Substitutions in a nanobody against a Microbacterium endophyticum glycosyltransferase

The starting design is a nanobody modelled against a glycosyltransferase involved in cell wall biosynthesis, from Microbacterium endophyticum. The target sequence may represent just one domain of the enzyme. All structures and effects described here come from structure prediction, not measurement, and real binding may differ.

Target sequence: MSYLQALSAGVPTIALEGNAVADDVAAHETGVVVSDLAQVNDWLSREDEVQHWGAHARQRFEHAFSKEAWLLRITQVYKELVP

Starting nanobody: QVQLQESGGGLVQAGGSLTLSCAVSGLTSSIKRMGWFRQAPGKEREFVAAILSGSGRTYYTDSVKGRFTISRDNAKNTVFLQMNSLKPEDTAVYYCAASDRVLTIGYYDEENYGYWGQGTQVTVSS

Folding the sequences together gives this model.
């Protein structure tokens, strides 16, 4: 499942330190960033944290990608109207 | 390349309040989280509180929840620990710590912090 797919579904992302999405995950609380995948088991049992990350994943998608997708589409419409 | 300097420690009566400050200098843009730890005489250093730079989310050890508040002022590169309803068992040397790692877990583990201040003494008399 890609990062964008996880965000749109409200599913928390698990990222290793150094992964390309790790900075975005940490900054927007869309999941966890770990140094070792073994660390994940401790956090997955924390129901309140999982709900928190999932809600933030959905918010990140709606605010960043819905807005960007709309801007991209409106720009393309203007290009089609001009010759 | 990051330097931390604590201030605000001192002697206070039980039930009183103190605000600790941690001035951060150097390559401050690399800092991903800040934390406070404390060490009472004869005990190991223990986690008190942490704040993540990106989200601003805060964490506390159970014994201080509701009494202590960690916060930061990004404009001044300063992290605070507001300590209310102080008890004699809060007596310790308090250390400011910082990490440049992107990790969102292990905020309670001192091994994940690469930068440390020299500590400030807090003494709570009964």
């Amino acid at each position: 499942m890609s990062y964008l797919q996880a965000l749109s579904a409200g599913v928390p992302t698990i990222a290793l330190e150094g992964n390309a999405v790790a900075d975005d995950v940490a900054a927007h609380e869309t999941g966890v960033v770990v140094s070792d995948l073994a660390q994940v088991n401790d956090w997955l049992s924390r129901e309140d944290e999982v709900q928190h990350w999932g809600a933030h994943a959905r918010q990140r998608f709606e605010h960043a990608f819905s807005k960007e997708a709309w801007l991209l589409r409106i720009t393309q419409v203007y290009k089609e109207l001009v010759p | 390349q990051v330097q931390l300097q604590e201030s605000g420690g001192g002697l206070v009566q039980a039930g009183g309040s103190l605000t600790l400050s941690c001035a951060v200098s150097g390559l401050t843009s690399s800092i991903k989280r800040m934390g406070w730890f404390r060490q009472a005489p004869g005990k190991e250093r223990e986690f008190v509180a942490a704040i993540l730079s990106g989200s601003g989310r805060t964490y506390y050890t159970d014994s201080v929840k509701g009494r202590f508040t960690i916060s930061r002022d990004n404009a001044k590169n300063t992290v605070f620990l507001q300590m209310n309803s102080l008890k004699p068992e809060d007596t310790a040397v308090y250390y400011c710590a910082a990490s440049d790692r992107v990790l969102t877990i292990g905020y309670y583990d001192e091994e994940n912090y690469g930068y440390w201040g020299q500590g400030t003494q807090v003494t709570v008399s009964s």

Residues are numbered sequentially along each chain, not by an antibody scheme. The nanobody sits mainly on its CDR3 loop, which runs along the target strand from G31 to V34. There, binder T104 hydrogen-bonds with the backbone of target V33, flanked by the nonpolar V102, L103 and I105, while binder R101 forms a salt bridge with target E17. From CDR2, S55 and R57 lean on target E29, and R57 also pairs with target E49.

Each candidate is made from the baseline, the best design so far, and compared with it.

1. What does S55R do in CDR2, where the binder's serine rests against target E29?

Result: The substitution is computed to be about neutral, and the baseline stays. Arginine could in principle pair with the glutamate, but this candidate has no reliable pose in which to look for a salt bridge.

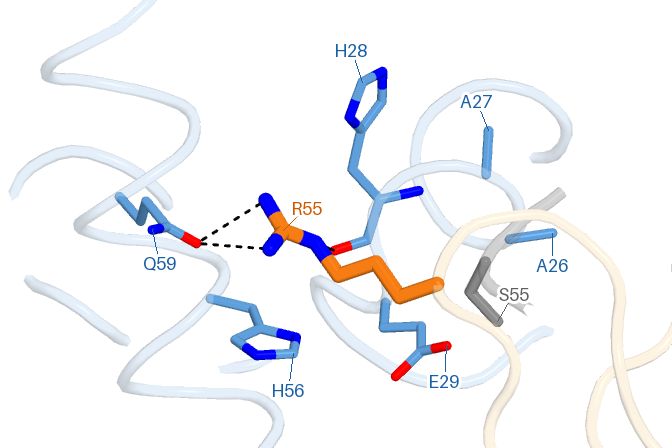
S55R near target A26, A27, H28 and E29, with the old side chain in gray, the new one in orange and target residues in blue. Dashes in these pictures mark polar contacts in a single prediction; a bond that most other predictions lack is treated as absent in the text.

2. How does L103H fare in CDR3, where the binder's leucine lies against target E17, V34 and S35?

Result: It is computed to be unfavorable and is dropped. The model cannot place the candidate with confidence. A flat, polar histidine may cover target V34 less well than leucine does.

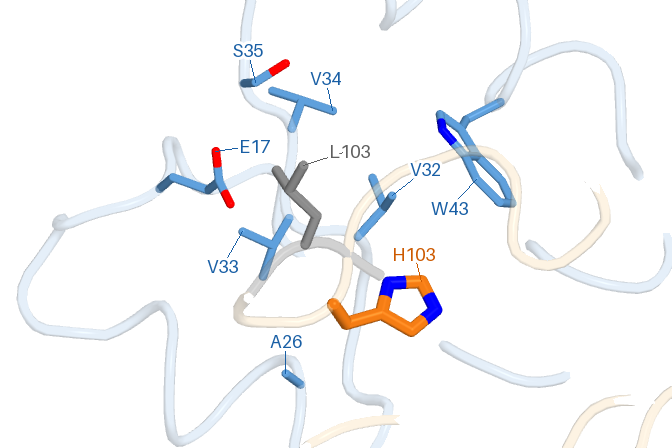
L103H with target E17, V33, V34 and S35.

3. What follows from R57Y, replacing the CDR2 arginine that touches target E29 and forms a salt bridge with target E49?

Result: The computed effect is unfavorable, so arginine stays. No dependable pose emerges, but tyrosine has no positive charge to offer these acidic residues, which is a plausible cause.

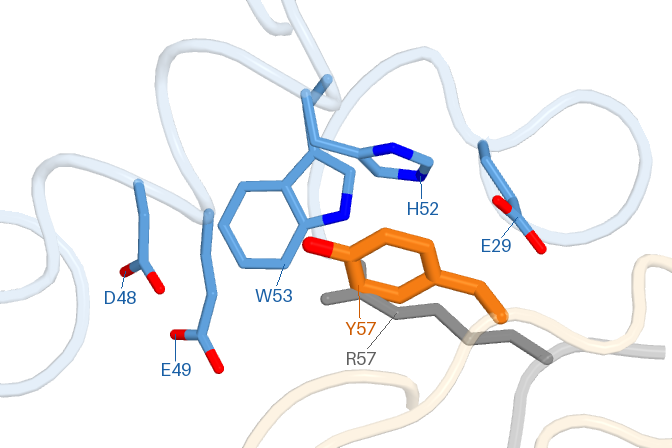
R57Y with target E29, D48, E49 and H52.

4. What happens with G106Q, at a CDR3 glycine that has no lasting contact with the target?

Result: This substitution is computed to be favorable, and the candidate becomes the baseline. The glutamine hydrogen-bonds with target S35, including its backbone, and rests against target Q39. Binder I105 gives up Q39 and reaches target W53, and binder R101 now packs against target E17 as well as pairing with it. The gain probably comes from an amide long enough to reach polar groups that glycine leaves unused.

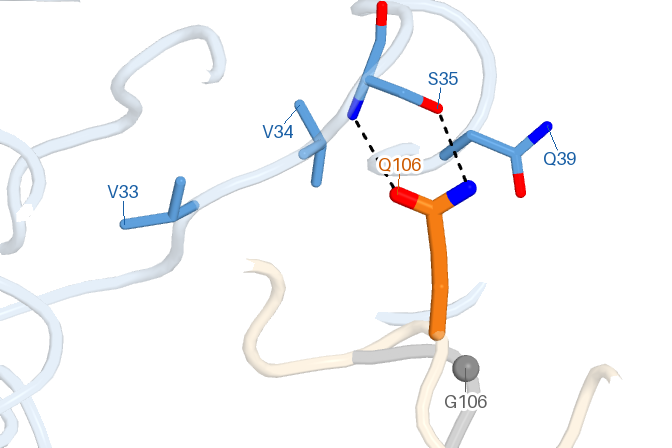
G106Q with target V34, S35 and Q39.

5. How do S55N and I105V fare together? Binder S55 touches target E29, while binder I105 nestles among target V32, V34, W43 and W53.

Result: The pair is computed to be strongly unfavorable and is discarded. The pose is too uncertain to read. Valine is a carbon shorter than isoleucine and may underfill the hydrophobic patch, though the asparagine could also be responsible.

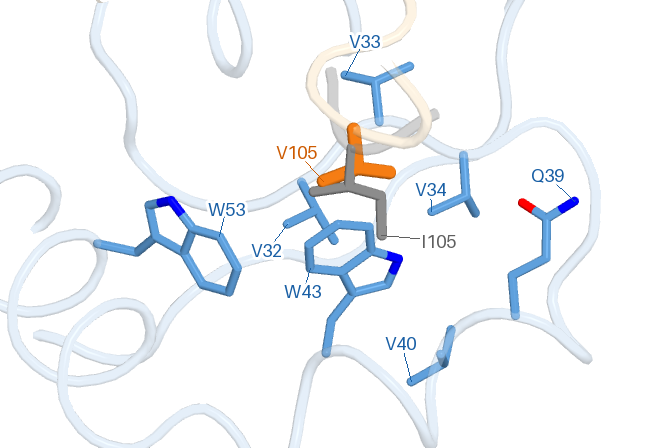
I105V with target V32, V34, W43 and W53.

6. What comes of combining R101I and Y107K in CDR3? The binder's arginine packs and pairs with target E17, and its tyrosine lies against target W43.

Result: The computed outcome is strongly unfavorable, leaving the baseline in place. No trustworthy pose is found. Isoleucine cannot form the salt bridge, and lysine puts a charge where an aromatic ring met tryptophan, so either or both could explain the loss.

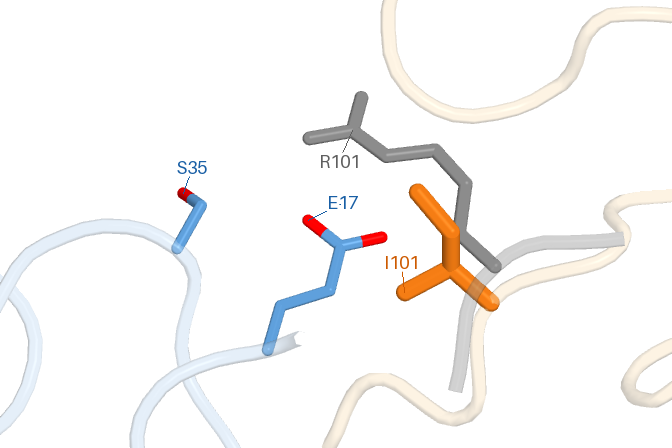
R101I, laid onto the earlier design's pose, with target E17 and S35.

7. What is the effect of T104E? This CDR3 threonine touches target A26 and V33 and hydrogen-bonds with the V33 backbone, including a main-chain pairing.

Result: Glutamate is computed to be strongly unfavorable here and is not kept. The model settles on no clear pose. A longer, charged side chain probably fits poorly against alanine and valine and may disturb the backbone pairing.

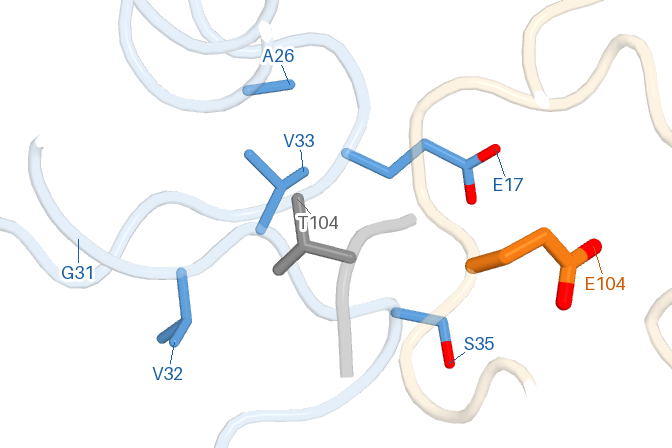
T104E, laid onto the earlier design's pose, with target A26, V32 and V33.

8. What do G54L and Y107F do together? The binder's CDR2 glycine only grazes target A27, and its CDR3 tyrosine rests on target W43.

Result: Together they are computed to be favorable, and both enter the baseline. Leucine lies against D23, A26 and A27 of a target helix, and binder S55 gains contact with A27. Phenylalanine keeps the W43 contact without the hydroxyl. Covering the exposed alanines is an appealing explanation, but neither substitution is tested alone.

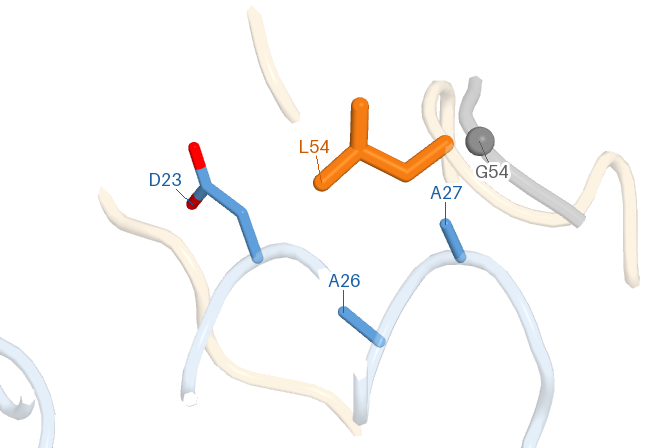
G54L with target D23, A26 and A27.

9. What about S29D, at a binder serine in CDR1 with no regular target contact?

Result: The change is computed to be roughly neutral and is not carried forward. Aspartate makes no lasting contact either, so its charge probably lies too far from the target to matter.

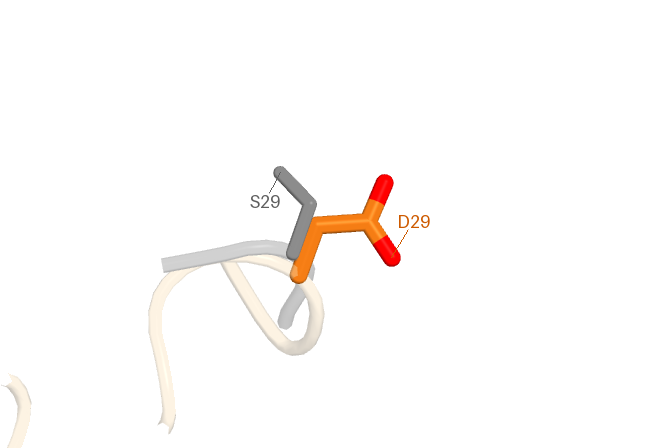
S29D, with no target residue close enough to be drawn.

10. How does the pairing of S55P and V102A fare? Binder S55 sits against target A27 and E29, while binder V102 brushes target E17, A22, D23, A26 and V33.

Result: This candidate is computed to be strongly unfavorable and is set aside. Proline keeps A27 but loses E29, alanine no longer reaches A22, and binder L54 comes off target A26. Proline may distort CDR2 and alanine may leave a gap, but their shares cannot be separated.

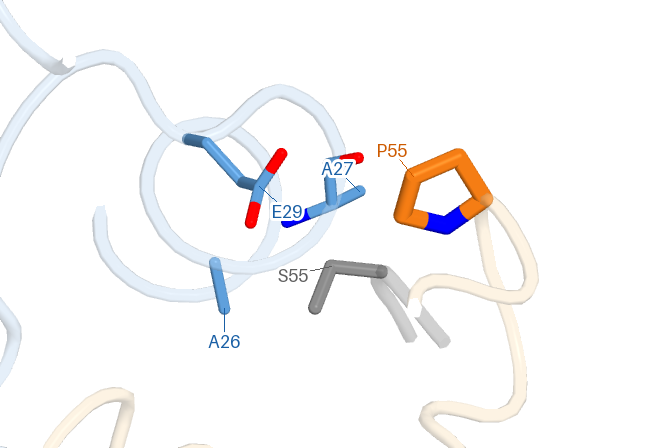
S55P with target A26, A27 and E29.

11. What does R33L do, at a binder arginine in CDR1 that has no steady partner on the target?

Result: The computed effect is favorable, and L33 joins the baseline. Leucine has no steady target partner either, so the contacts do not explain the gain.

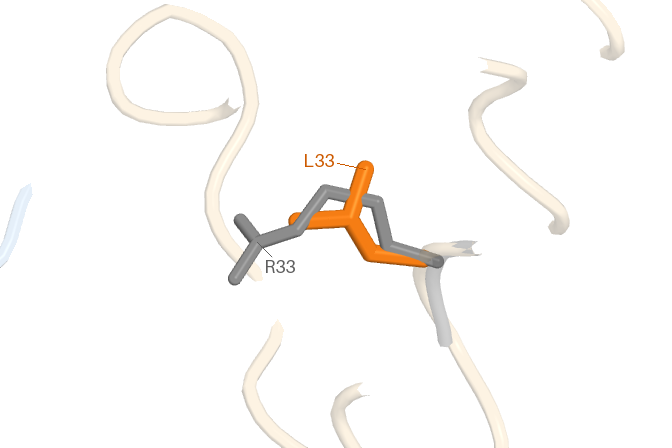
R33L, with no target residue close enough to be drawn.

12. What happens when Q106G and F107Y restore the starting residues at both positions? The binder's glutamine currently touches target V34 and hydrogen-bonds with target S35, and its phenylalanine lies on target W43.

Result: The double reversal is computed to be strongly unfavorable, so Q106 and F107 remain. Glycine holds no steady contact, and tyrosine leaves W43 and only skims target R46. Binder Y59 also loses target W43, binder I105 loses target W53, and binder Y108 loses a hydrogen bond to target Q39. This whole side of the interface seems to loosen.

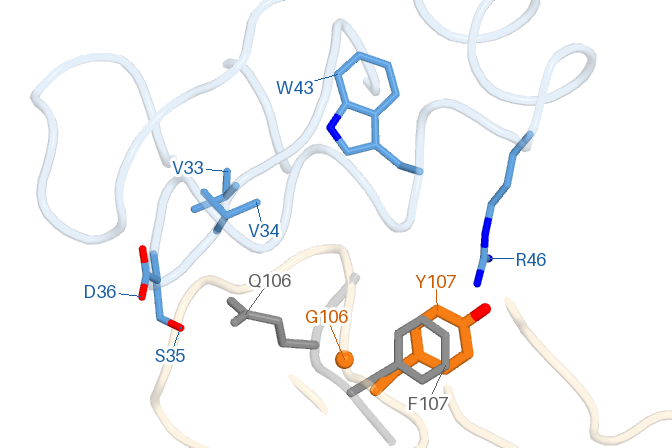
Q106G and F107Y with target V34, S35, W43 and R46.

13. How does N112V fare, at a CDR3 asparagine that makes no consistent contact with the target?

Result: Valine is computed to be favorable and is adopted. It makes no consistent contact itself, while binder Q106 loses target V34 and binder Y108 loses its hydrogen bond to target Q39. These contacts do not account for the improvement, which might arise from the shape of the loop.

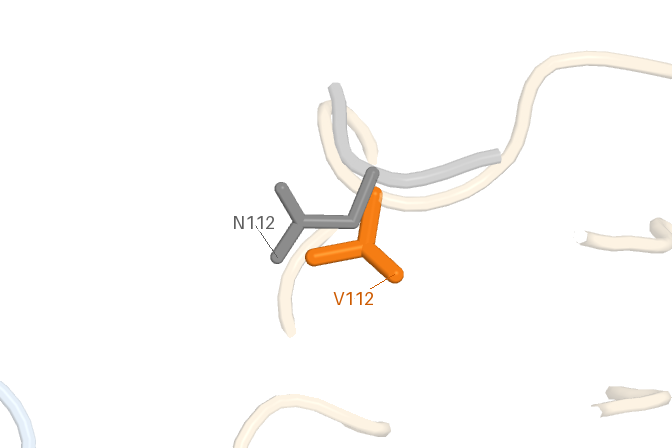
N112V, with no target residue close enough to be drawn.

14. What is the effect of S55G, removing the binder side chain that rests on target A27 and E29?

Result: Removal is computed to be unfavorable, and the baseline is unchanged. Glycine only brushes target A26, A27 and E29. Binder V102 gains contact with target A22, but binder R57 loses a salt bridge that it makes with E29 in the baseline. Serine may help steady CDR2 against the target.

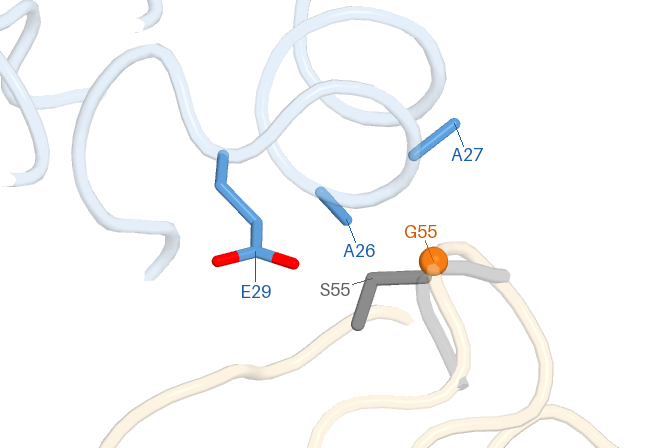
S55G with target A26, A27 and E29.

15. And what does S55E do at the same binder serine, beside target A27 and E29?

Result: The computed outcome is unfavorable, so serine stays. Glutamate keeps both contacts but brings a negative charge close to E29. Binder L54 loses target D23, while binder R57 gains target H52. Repulsion is the likely cost, consistent with arginine being tolerated here earlier.

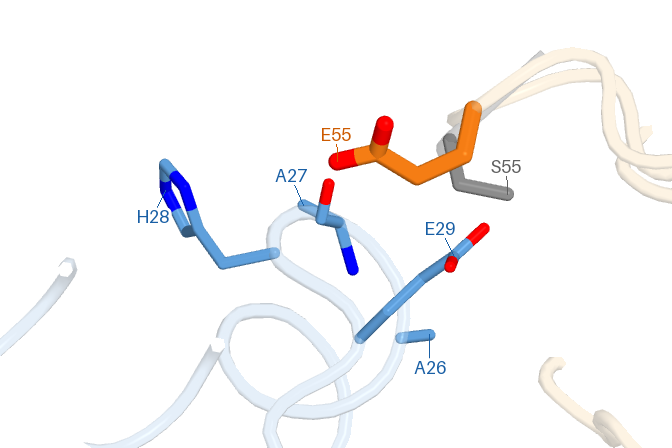
S55E with target A26, A27, H28 and E29.

16. What does Q106G do alone? The binder's glutamine hydrogen-bonds with target S35 and lies against target Q39.

Result: By itself it is computed to be unfavorable, and glutamine is retained. Glycine makes no lasting contact, and binder I105 again loses target W53, although binder V102 gains target D23. This mirrors candidate 4 and suggests that Q106 both supplies hydrogen bonds and helps seat I105. The larger loss in candidate 12 hints that F107 matters too, though that baseline was different.

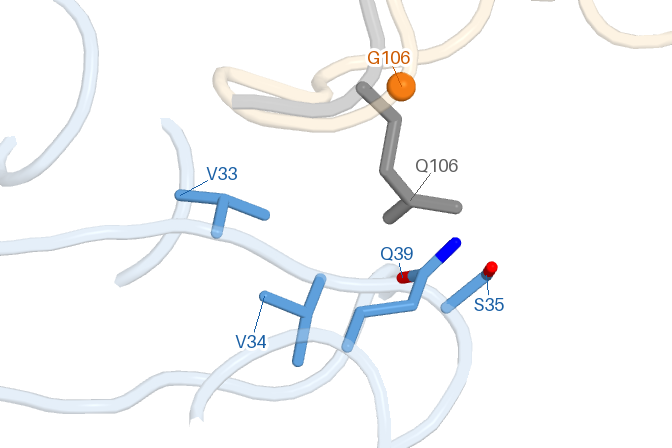
Q106G with target V34, S35 and Q39.

17. How do I105F and Q106M fare together? Binder I105 sits among target V32, V34, W43 and W53, and binder Q106 hydrogen-bonds with target S35 and touches target Q39.

Result: The combination is computed to be strongly unfavorable and is left out. It yields no reliable pose. Phenylalanine may crowd the patch, and methionine cannot reproduce the amide's hydrogen bonds, so either could be at fault.

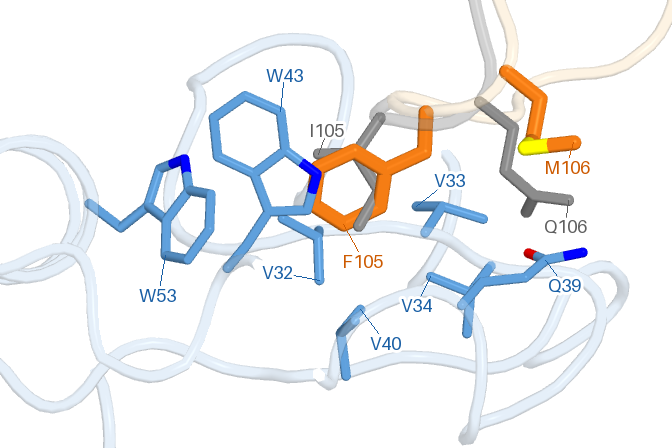
I105F and Q106M with target V32, V34, Q39, W43 and W53.

The best design overall is candidate 13, carrying R33L, G54L, G106Q, Y107F and N112V. It is computed to be far more favorable than the start, and its predicted interface is moderately confident.

Final nanobody: QVQLQESGGGLVQAGGSLTLSCAVSGLTSSIKLMGWFRQAPGKEREFVAAILSLSGRTYYTDSVKGRFTISRDNAKNTVFLQMNSLKPEDTAVYYCAASDRVLTIQFYDEEVYGYWGQGTQVTVSS

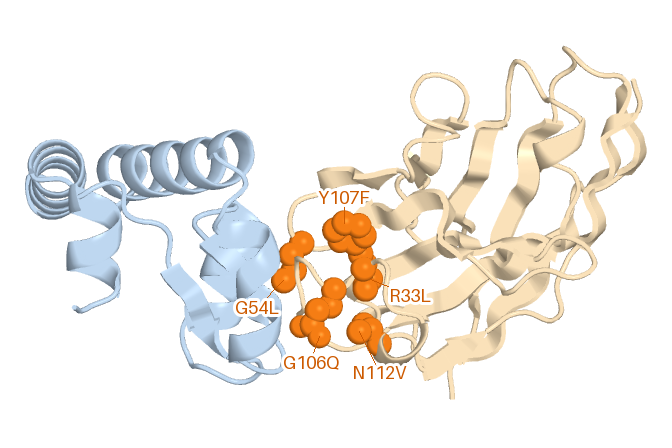
The whole final complex, with the target in pale blue, the binder in pale orange and side chains that differ from the start as orange spheres.

What does this target want from a binder? The predictions favor a CDR3 that pairs with the backbone of target V33 through a compact T104, with leucine at binder position 103 covering target V34. They favor glutamine at 106 for hydrogen bonds to target S35, and arginine at 57 for target E29 and E49. The best design also keeps R101 paired with target E17, I105 in the patch of target V32, V34, W43 and W53, and F107 and Y59 against target W43, while L54 covers target A26 and A27. None of these is tested by a single substitution. Binder L33 and V112 are favored for reasons the contacts do not reveal.

The predictions argue against histidine at binder position 103, glutamate at 104, tyrosine at 57 and glycine at 106. At 55, beside target E29, serine suits the site better than glycine or a negative charge. Shrinking or enlarging I105 also looks risky, although both changes come paired with another substitution.